The target is biotin synthase from Aristophania vespae, possibly just one domain of it.

Target sequence: MTRPLLYFAHGWSYDQSFWQPVIKNLAEFSCHYEEAGYFGASPSCKLPQSPYIAIGHSAGVMNLLKRDLSRCVGLISFNGFARFSSDISYPEGITARVLERMMTKLSQNPEDVISSFRRLCGEDPPALPAHFNQERLIAGLQHLIDEDARLSLLGWDKLLVNIVGSTDPLLPSQKGLQHPCSLQEIWQGGHLLPQTHSTRAARLIRDIANDL

Starting minibinder sequence: SEKDLEKLAEKFLKKFLKNPEKFQEALEELFEQPDFSEREFAKVLRSIAKQAKKWNLNSPAARKIASALIKLYRKYRRRFGRRRRRRRRDDDD

Computed backbone of the complex, before any changes:
């Protein structure tokens, strides 16, 4: 049986390098990466044309759920969500005003915004990129305000593995994705599980890929 | 069958459009039936979500449906969790 490809989708404020600690233990796989272009790299979101497992972190999961995943054979979520901002239908989300304030600060001082956000995620000290694409970073925050992948999530009918951090400050009340068929695990950690638990994450991905 | 699930999903969505409160109540009555399995629960929720996307409802309506389905999933998931925990305990003997 041919081994599936792996497609990785990073979250806001990160880039494809987010996955480096994980992929060190996945050398037997063909790894492909989404790139939002937040920090100078050329953007890329071309999904594989062969069967693949999608692996998302944070907003990367919401973004994946909105794509045409017809060739995806399984979805693995680390710290993922299907909606981020609050409204009457989702009162537990982050208010749009908080995100709009971040957008204003990004246009003035992207270094401070990214540093503060990465520290909130648990990156201490935050590694600061050399270059900031303010337009793309602002668009990413607007996407967090506007987008809602909850119907896409609920309609998902393939393997879904949902990994949640017990101390994740961004998703404490949501416990990750809410799906009837998900295999859910709670790991002792925060919002950056693929980095803080990279060996465990790689083992999980390998086990899932070998079981398909 | 898949066609039966689509017809059922359309029925529940029509109830939502007429009266959203009755939509959630009707689904709760279905899920409370003693013979209703976790697998059937998942299939019904998934079918409603797929059909709602197909109808391309406006953003507020789509978000209300999503919220209602998630609330039902959370409620029903806790009940299946209890049943699985009891079966596990019995199996460990």
């Amino acid at each position: 049986m041919t081994r599936p490809l792996l497609y990785f989708a990073h979250g806001w404020s990160y880039d494809q390098s987010f996955w480096q600690p994980v992929i060190k233990n996945l050398a037997e796989f063909s790894c492909h990466y989404e790139e939002a272009g937040y920090f100078g790299a050329s953007p890329s979101c071309k999904l594989p044309q062969s069967p693949y497992i999608a692996i998302g972190h944070s907003a990367g999961v919401m973004n994946l759920l909105k794509r045409d995943l017809s060739r995806c054979v399984g979805l693995i979520s680390f710290n993922g969500f299907a909606r981020f901002s609050s409204d009457i239908s989702y009162p537990e989300g982050i208010t749009a005003r908080v995100l709009e304030r971040m957008m204003t600060k990004l246009s003035q001082n992207p270094e401070d915004v990214i540093s503060s956000f990465r520290r909130l995620c648990g990156e201490d000290p935050p590694a600061l990129p050399a270059h900031f694409n303010q337009e793309r970073l602002i668009a990413g925050l607007q996407h967090l305000i506007d987008e809602d992948a909850r119907l896409s999530l609920l309609g998902w009918d393939k393997l879904l593995v949902n990994i949640v951090g017990s101390t994740d400050p961004l998703l404490p009340s949501q416990k990750g994705l809410q799906h009837p068929c998900s295999l859910q695990e709670i790991w002792q950690g925060g919002h950056l599980l693929p980095q803080t638990h990279s060996t465990r994450a790689a083992r999980l991905i390998r086990d899932i890929a070998n079981d398909l | 069958s898949e066609k039966d699930l689509e017809k059922l999903a359309e029925k529940f969505l029509k109830k939502f459009l007429k009266n959203p409160e009755k939509f959630q109540e009707a689904l709760e009555e279905l899920f409370e039936q003693p013979d209703f399995s976790e697998r059937e629960f998942a299939k019904v929720l998934r079918s409603i979500a797929k059909q709602a996307k197909k109808w391309n409802l406006n953003s507020p309506a789509a978000r209300k449906i999503a919220s209602a389905l998630i609330k039902l999933y959370r409620k029903y998931r806790r009940r299946f969790g209890r049943r699985r925990r009891r079966r596990r305990r019995d199996d460990d003997d």

Every structure and effect on binding described here is a computed best guess, not a measurement.

## Step 1: A26E+R63Q+A66V

A26E+R63Q+A66V is predicted to leave the binder holding the target far less tightly. In the starting design, R63 on the binder's fourth helix forms salt bridges with target D87 and D148, while nearby A66 rests against target R150 and L151. A26, on helix 2, has no steady contact.

The variant cannot be placed reliably on the target, and no single replacement can be blamed. The starting design remains the baseline, the best so far.

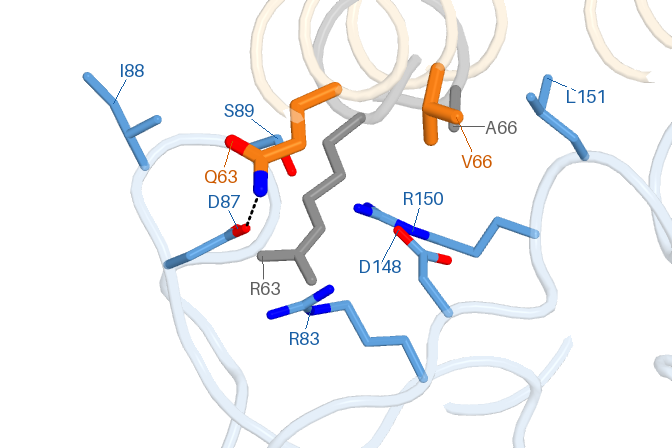
R63Q and A66V near target R83, D87, D148, R150 and L151, with old side chains in gray, new ones in orange and target residues in blue. These views use one predicted model apiece and draw its polar contacts as dashes; the text follows the consensus of the predictions, so the two can differ.

## Step 2: R63A

The modelled outcome of R63A is better engagement of the target. Alanine gives up the arginine's salt bridges and its hydrogen bond to the backbone of target D146, and only grazes target R83, S89, D148 and R150.

The arginine also sat close to the positive charge of target R83. Relieving that repulsion may outweigh the lost bonds. R63A joins the baseline.

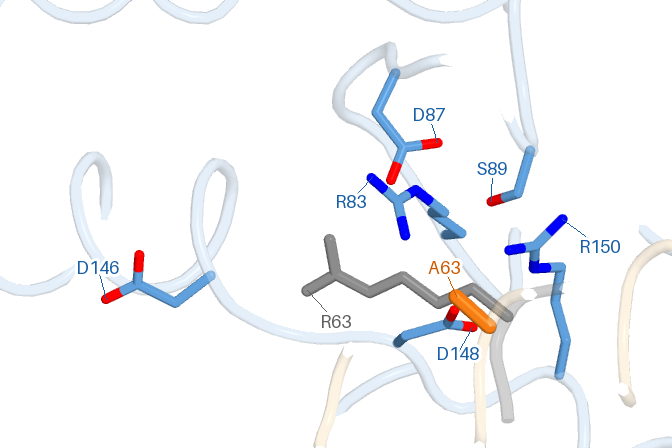
R63A among target R83, D87, S89, D146, D148 and R150.

## Step 3: K53V

With K53V, predicted affinity improves over the baseline. On binder helix 3, the lysine touched target S152 and made a hydrogen bond to it. Valine leans against target L151 instead.

An exposed hydrogen bond competes with water and often earns little, so covering a leucine with a nonpolar side chain is plausibly the better trade. The baseline now carries R63A+K53V.

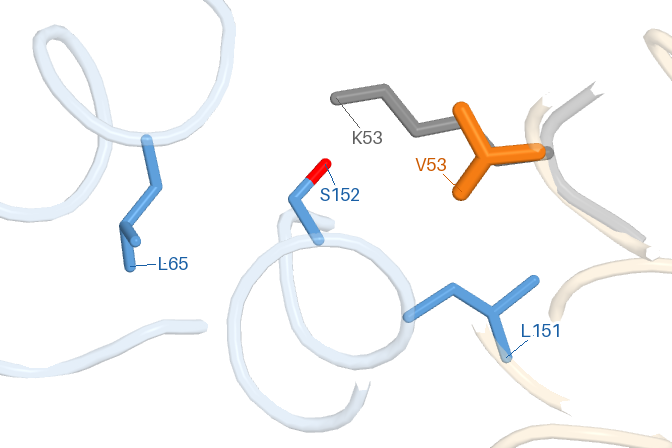
K53V beside target L151 and S152.

## Step 4: L45F+Y73D+R77D

Consider L45F+Y73D+R77D, which greatly worsens computed binding. In the baseline, binder L45 touches target L154 and P180. Binder Y73 lies along the target's Q178, H179 and P180 loop and hydrogen bonds to the H179 backbone, while binder R77 hydrogen bonds to Q178.

No dependable arrangement emerges for the variant. Aspartate offers nothing like the tyrosine's broad ring, which is one possible cause, but the replacements are not separated here. All are dropped.

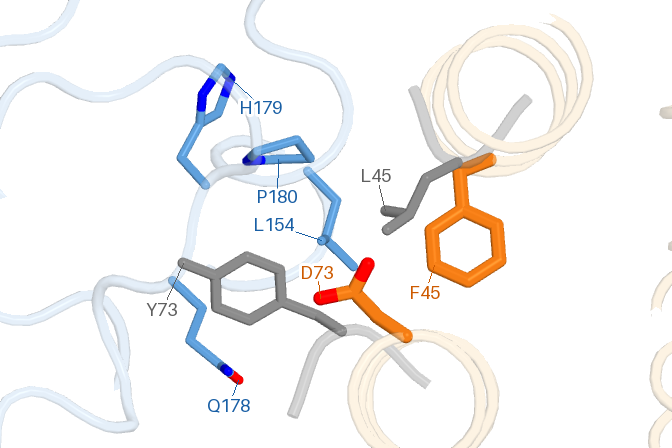
Y73D and L45F with target L154, Q178, H179 and P180.

## Step 5: S67L

S67L is expected to loosen the binder's grip. The serine, on helix 4, hydrogen bonds to the backbone of target S89. Leucine still touches S89 but has no hydroxyl to make that bond.

Elsewhere, binder L45 loses contact with target L154, and binder Y73 with target Q178. The cost may reflect both the missing bond and these wider changes. S67 stays.

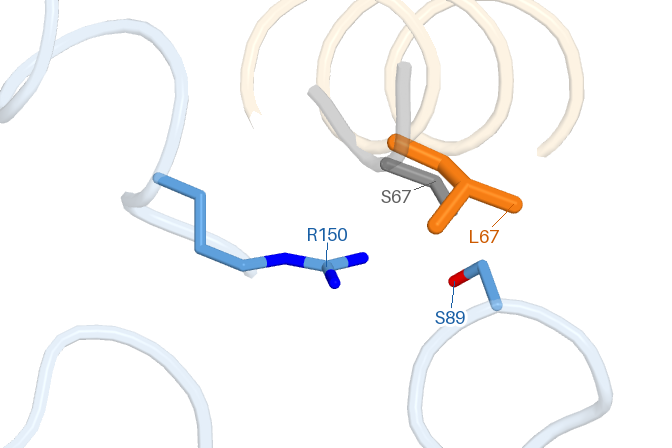
S67L next to target S89 and R150.

## Step 6: A49Q

The outcome of A49Q is a large loss in predicted engagement. A49, on binder helix 3, nestles against target L151 and L154, and with glutamine there the binder has no convincing placement.

A methyl group suits close packing against leucines, whereas a longer, polar side chain probably finds neither room nor a bonding partner. The baseline keeps A49.

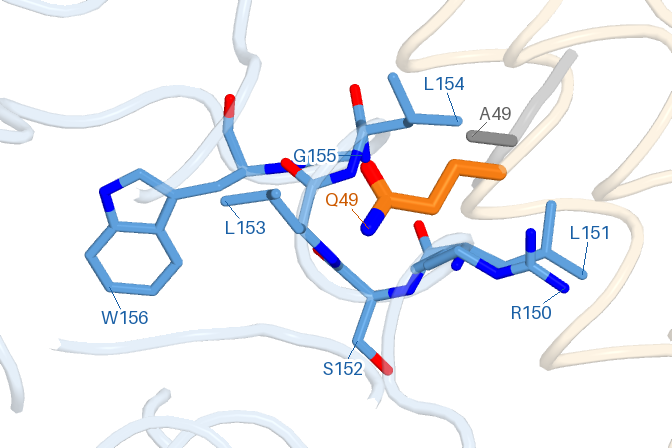
A49Q, laid onto the earlier design's pose, near target L151, L154 and G155.

## Step 7: A63V

With A63V, computed affinity falls far below the baseline. The binder's alanine only brushes target S89, D148 and R150, yet the valine variant yields no trustworthy complex.

Size alone is an unlikely explanation, since the starting design accommodated arginine. Valine branches right beside the backbone and may be unable to bend away from these polar neighbors. A63 is retained.

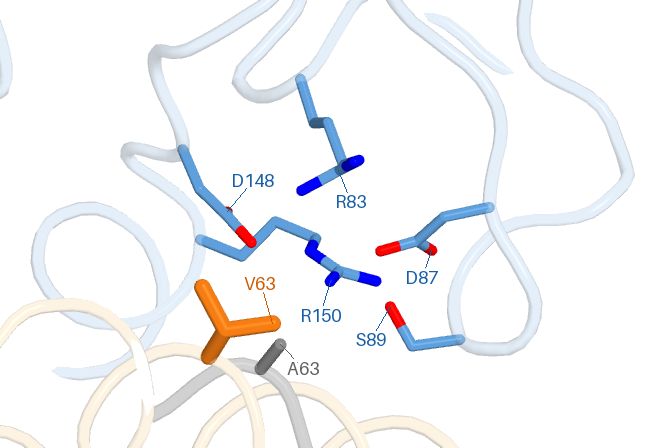
A63V surrounded by target R83, D87, S89, D148 and R150.

## Step 8: R46F+A49T+K50Y

Take R46F+A49T+K50Y, which sharply weakens modelled binding. On helix 3 of the baseline, R46 lies across target G155, W156 and D157, K50 forms a salt bridge with D157, and A49 meets the target leucines.

The variant's position is too uncertain to read contacts from. The aromatic replacements remove positive charge near D157, and threonine may crowd position 49, but their shares of the loss are unknown. None is kept.

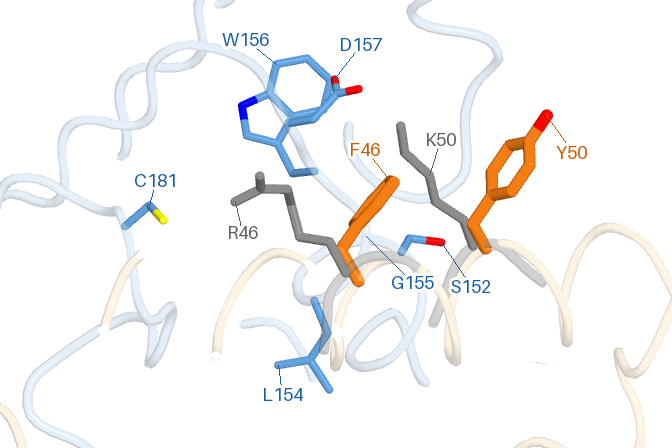
R46F and K50Y, overlaid on the earlier design's pose, by target G155, W156 and D157.

## Step 9: L69T

L69T is predicted to make the binder attach much less tightly. L69 reaches from binder helix 4 to target L154, and the threonine variant finds no clear seat on the target.

Threonine is shorter and more polar, so it likely leaves a gap in this hydrophobic contact. L69 remains.

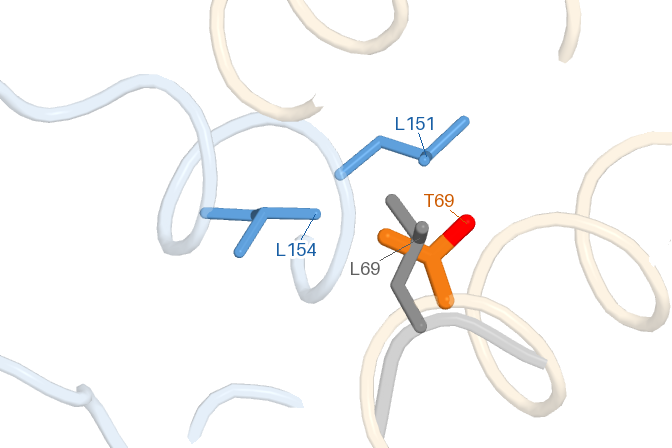
L69T facing target L151 and L154.

## Step 10: R46P+K50Q+A63S

The computed result of R46P+K50Q+A63S is a severe loss of engagement, with no reliable picture of the complex. Proline can disrupt the binder helix where R46 met target G155 through D157, and glutamine cannot reproduce K50's salt bridge to D157.

Serine adds a hydroxyl where A63 made only light contact. This step cannot tell the effects apart, and the baseline stands.

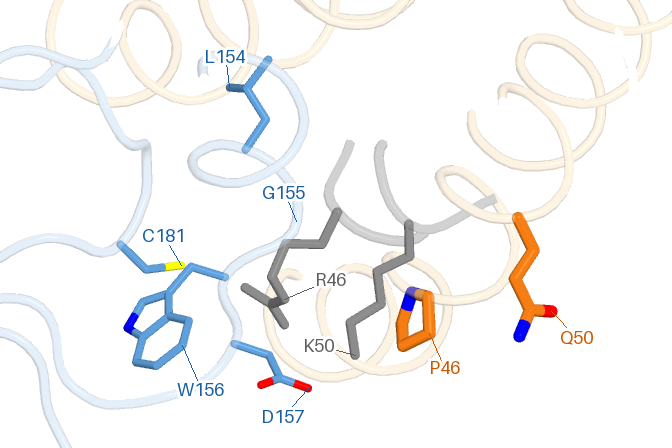
R46P and K50Q, placed on the earlier design's pose, near target G155, W156 and D157.

## Step 11: R77E

With R77E, predicted affinity stays near the baseline. This helix 4 position loses its hydrogen bond to target Q178, and glutamate finds no lasting partner.

The binder shifts, and its R86 picks up a contact with target I186. Either the old bond matters little or the new contact compensates. The replacement is not adopted.

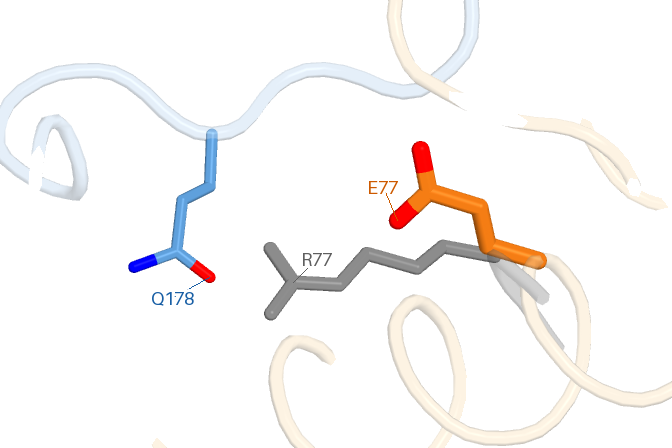
R77E and target Q178.

## Step 12: A63S

Consider A63S alone, which leaves modelled binding about the same. Where the binder's alanine hardly made contact, serine hydrogen bonds to target R83, D87, S89 and R150.

Those bonds may only repay the cost of stripping water from the polar groups. The result also suggests that the loss in step 10 came from R46P, K50Q or both. The baseline keeps alanine.

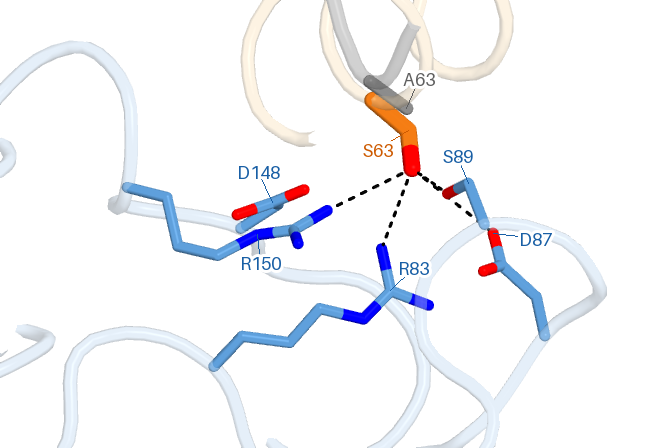
A63S with target R83, D87, S89, D148 and R150.

## Step 13: R77L

R77L is expected to leave the binder holding on about as tightly. The hydrogen bond to target Q178 disappears, leucine makes no consistent contact, and binder L45 slips off target L154.

Since both glutamate and leucine are tolerated, position 77 seems to contribute little, which points toward Y73D or L45F as the trouble in step 4. R77 stays.

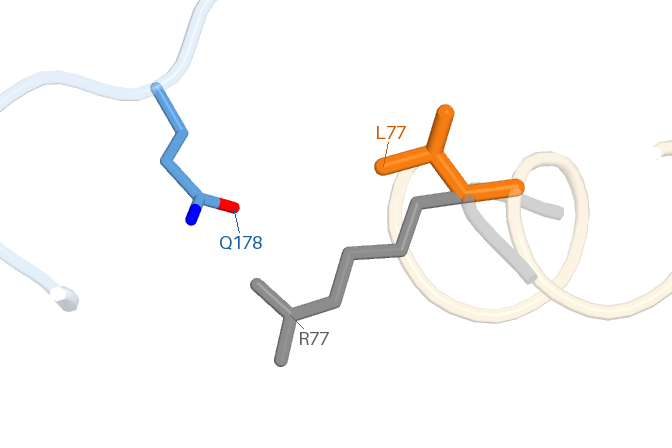
R77L and target Q178.

## Step 14: A66M

For A66M, the predicted outcome is a steep drop in engagement. Binder A66 sits against target R150 and L151, and the methionine variant cannot be positioned with any certainty.

Helix 4 probably passes too close to the target here to admit a longer side chain. That would also fit step 1, although A66V was not isolated there. A66 is kept.

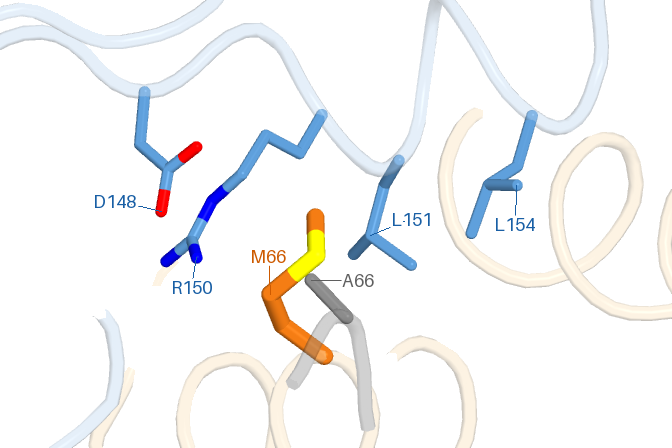
A66M beside target D148, R150, L151 and L154.

## Step 15: K50R+I65L+I70E

With K50R+I65L+I70E, computed affinity rises above the baseline. Binder R50 preserves the lysine's salt bridge to target D157 and its contact with G155, and binder L65 touches target L151 as isoleucine did. Binder E70 still lies against target R150 and now forms a salt bridge with it. The binder shifts, and its L45 loses contact with target L154.

The new charge pair is an appealing explanation, but no variant tests it alone. All three replacements are carried forward.

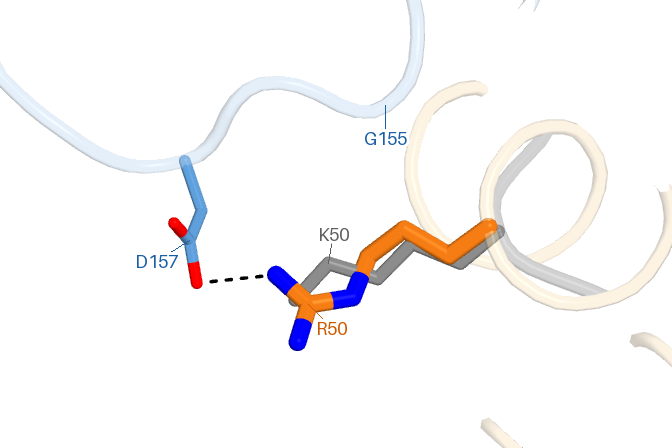
K50R with target G155 and D157.

## What this target wants

The best design carries K50R+K53V+R63A+I65L+I70E. It is predicted to bind far better than the starting design, with a confidently modelled interface.

Final sequence: SEKDLEKLAEKFLKKFLKNPEKFQEALEELFEQPDFSEREFAKVLRSIARQAVKWNLNSPAAAKLASALEKLYRKYRRRFGRRRRRRRRDDDD

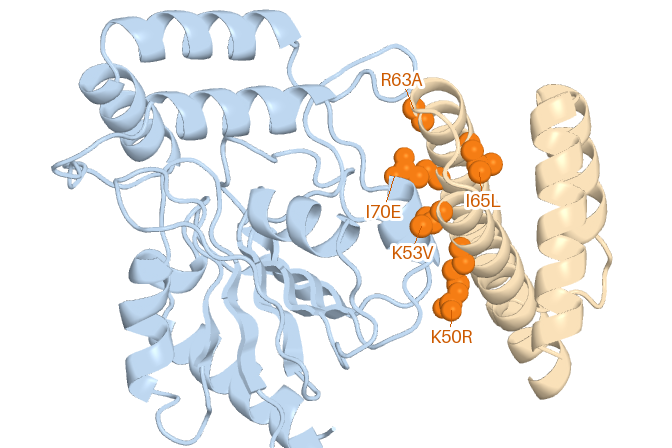
The whole final complex, with the target in pale blue, the binder in pale orange and side chains that differ from the start as orange spheres.

The predictions favor a close, nonpolar fit of binder helices 3 and 4 around target L151 and L154. That means alanine at binder positions 49 and 66, valine at 53 and leucine at 69, with leucine or isoleucine alongside at 65.

Around that patch, they favor matched polar partners. Binder S67 bonds to the backbone of target S89, and binder Y73 covers the loop around target H179. Binder R46 and a positive residue at 50 face target D157, while binder E70 pairs with target R150. Of these, only S67 is tested by itself. Binder position 63 does best with alanine or serine, and 77 tolerates quite different side chains.

The predictions argue against larger residues at 49 or 66, valine or arginine at 63, leucine at 67 and a short polar residue at 69. Combinations that remove Y73, or strip the positive charges from 46 and 50, also fare poorly.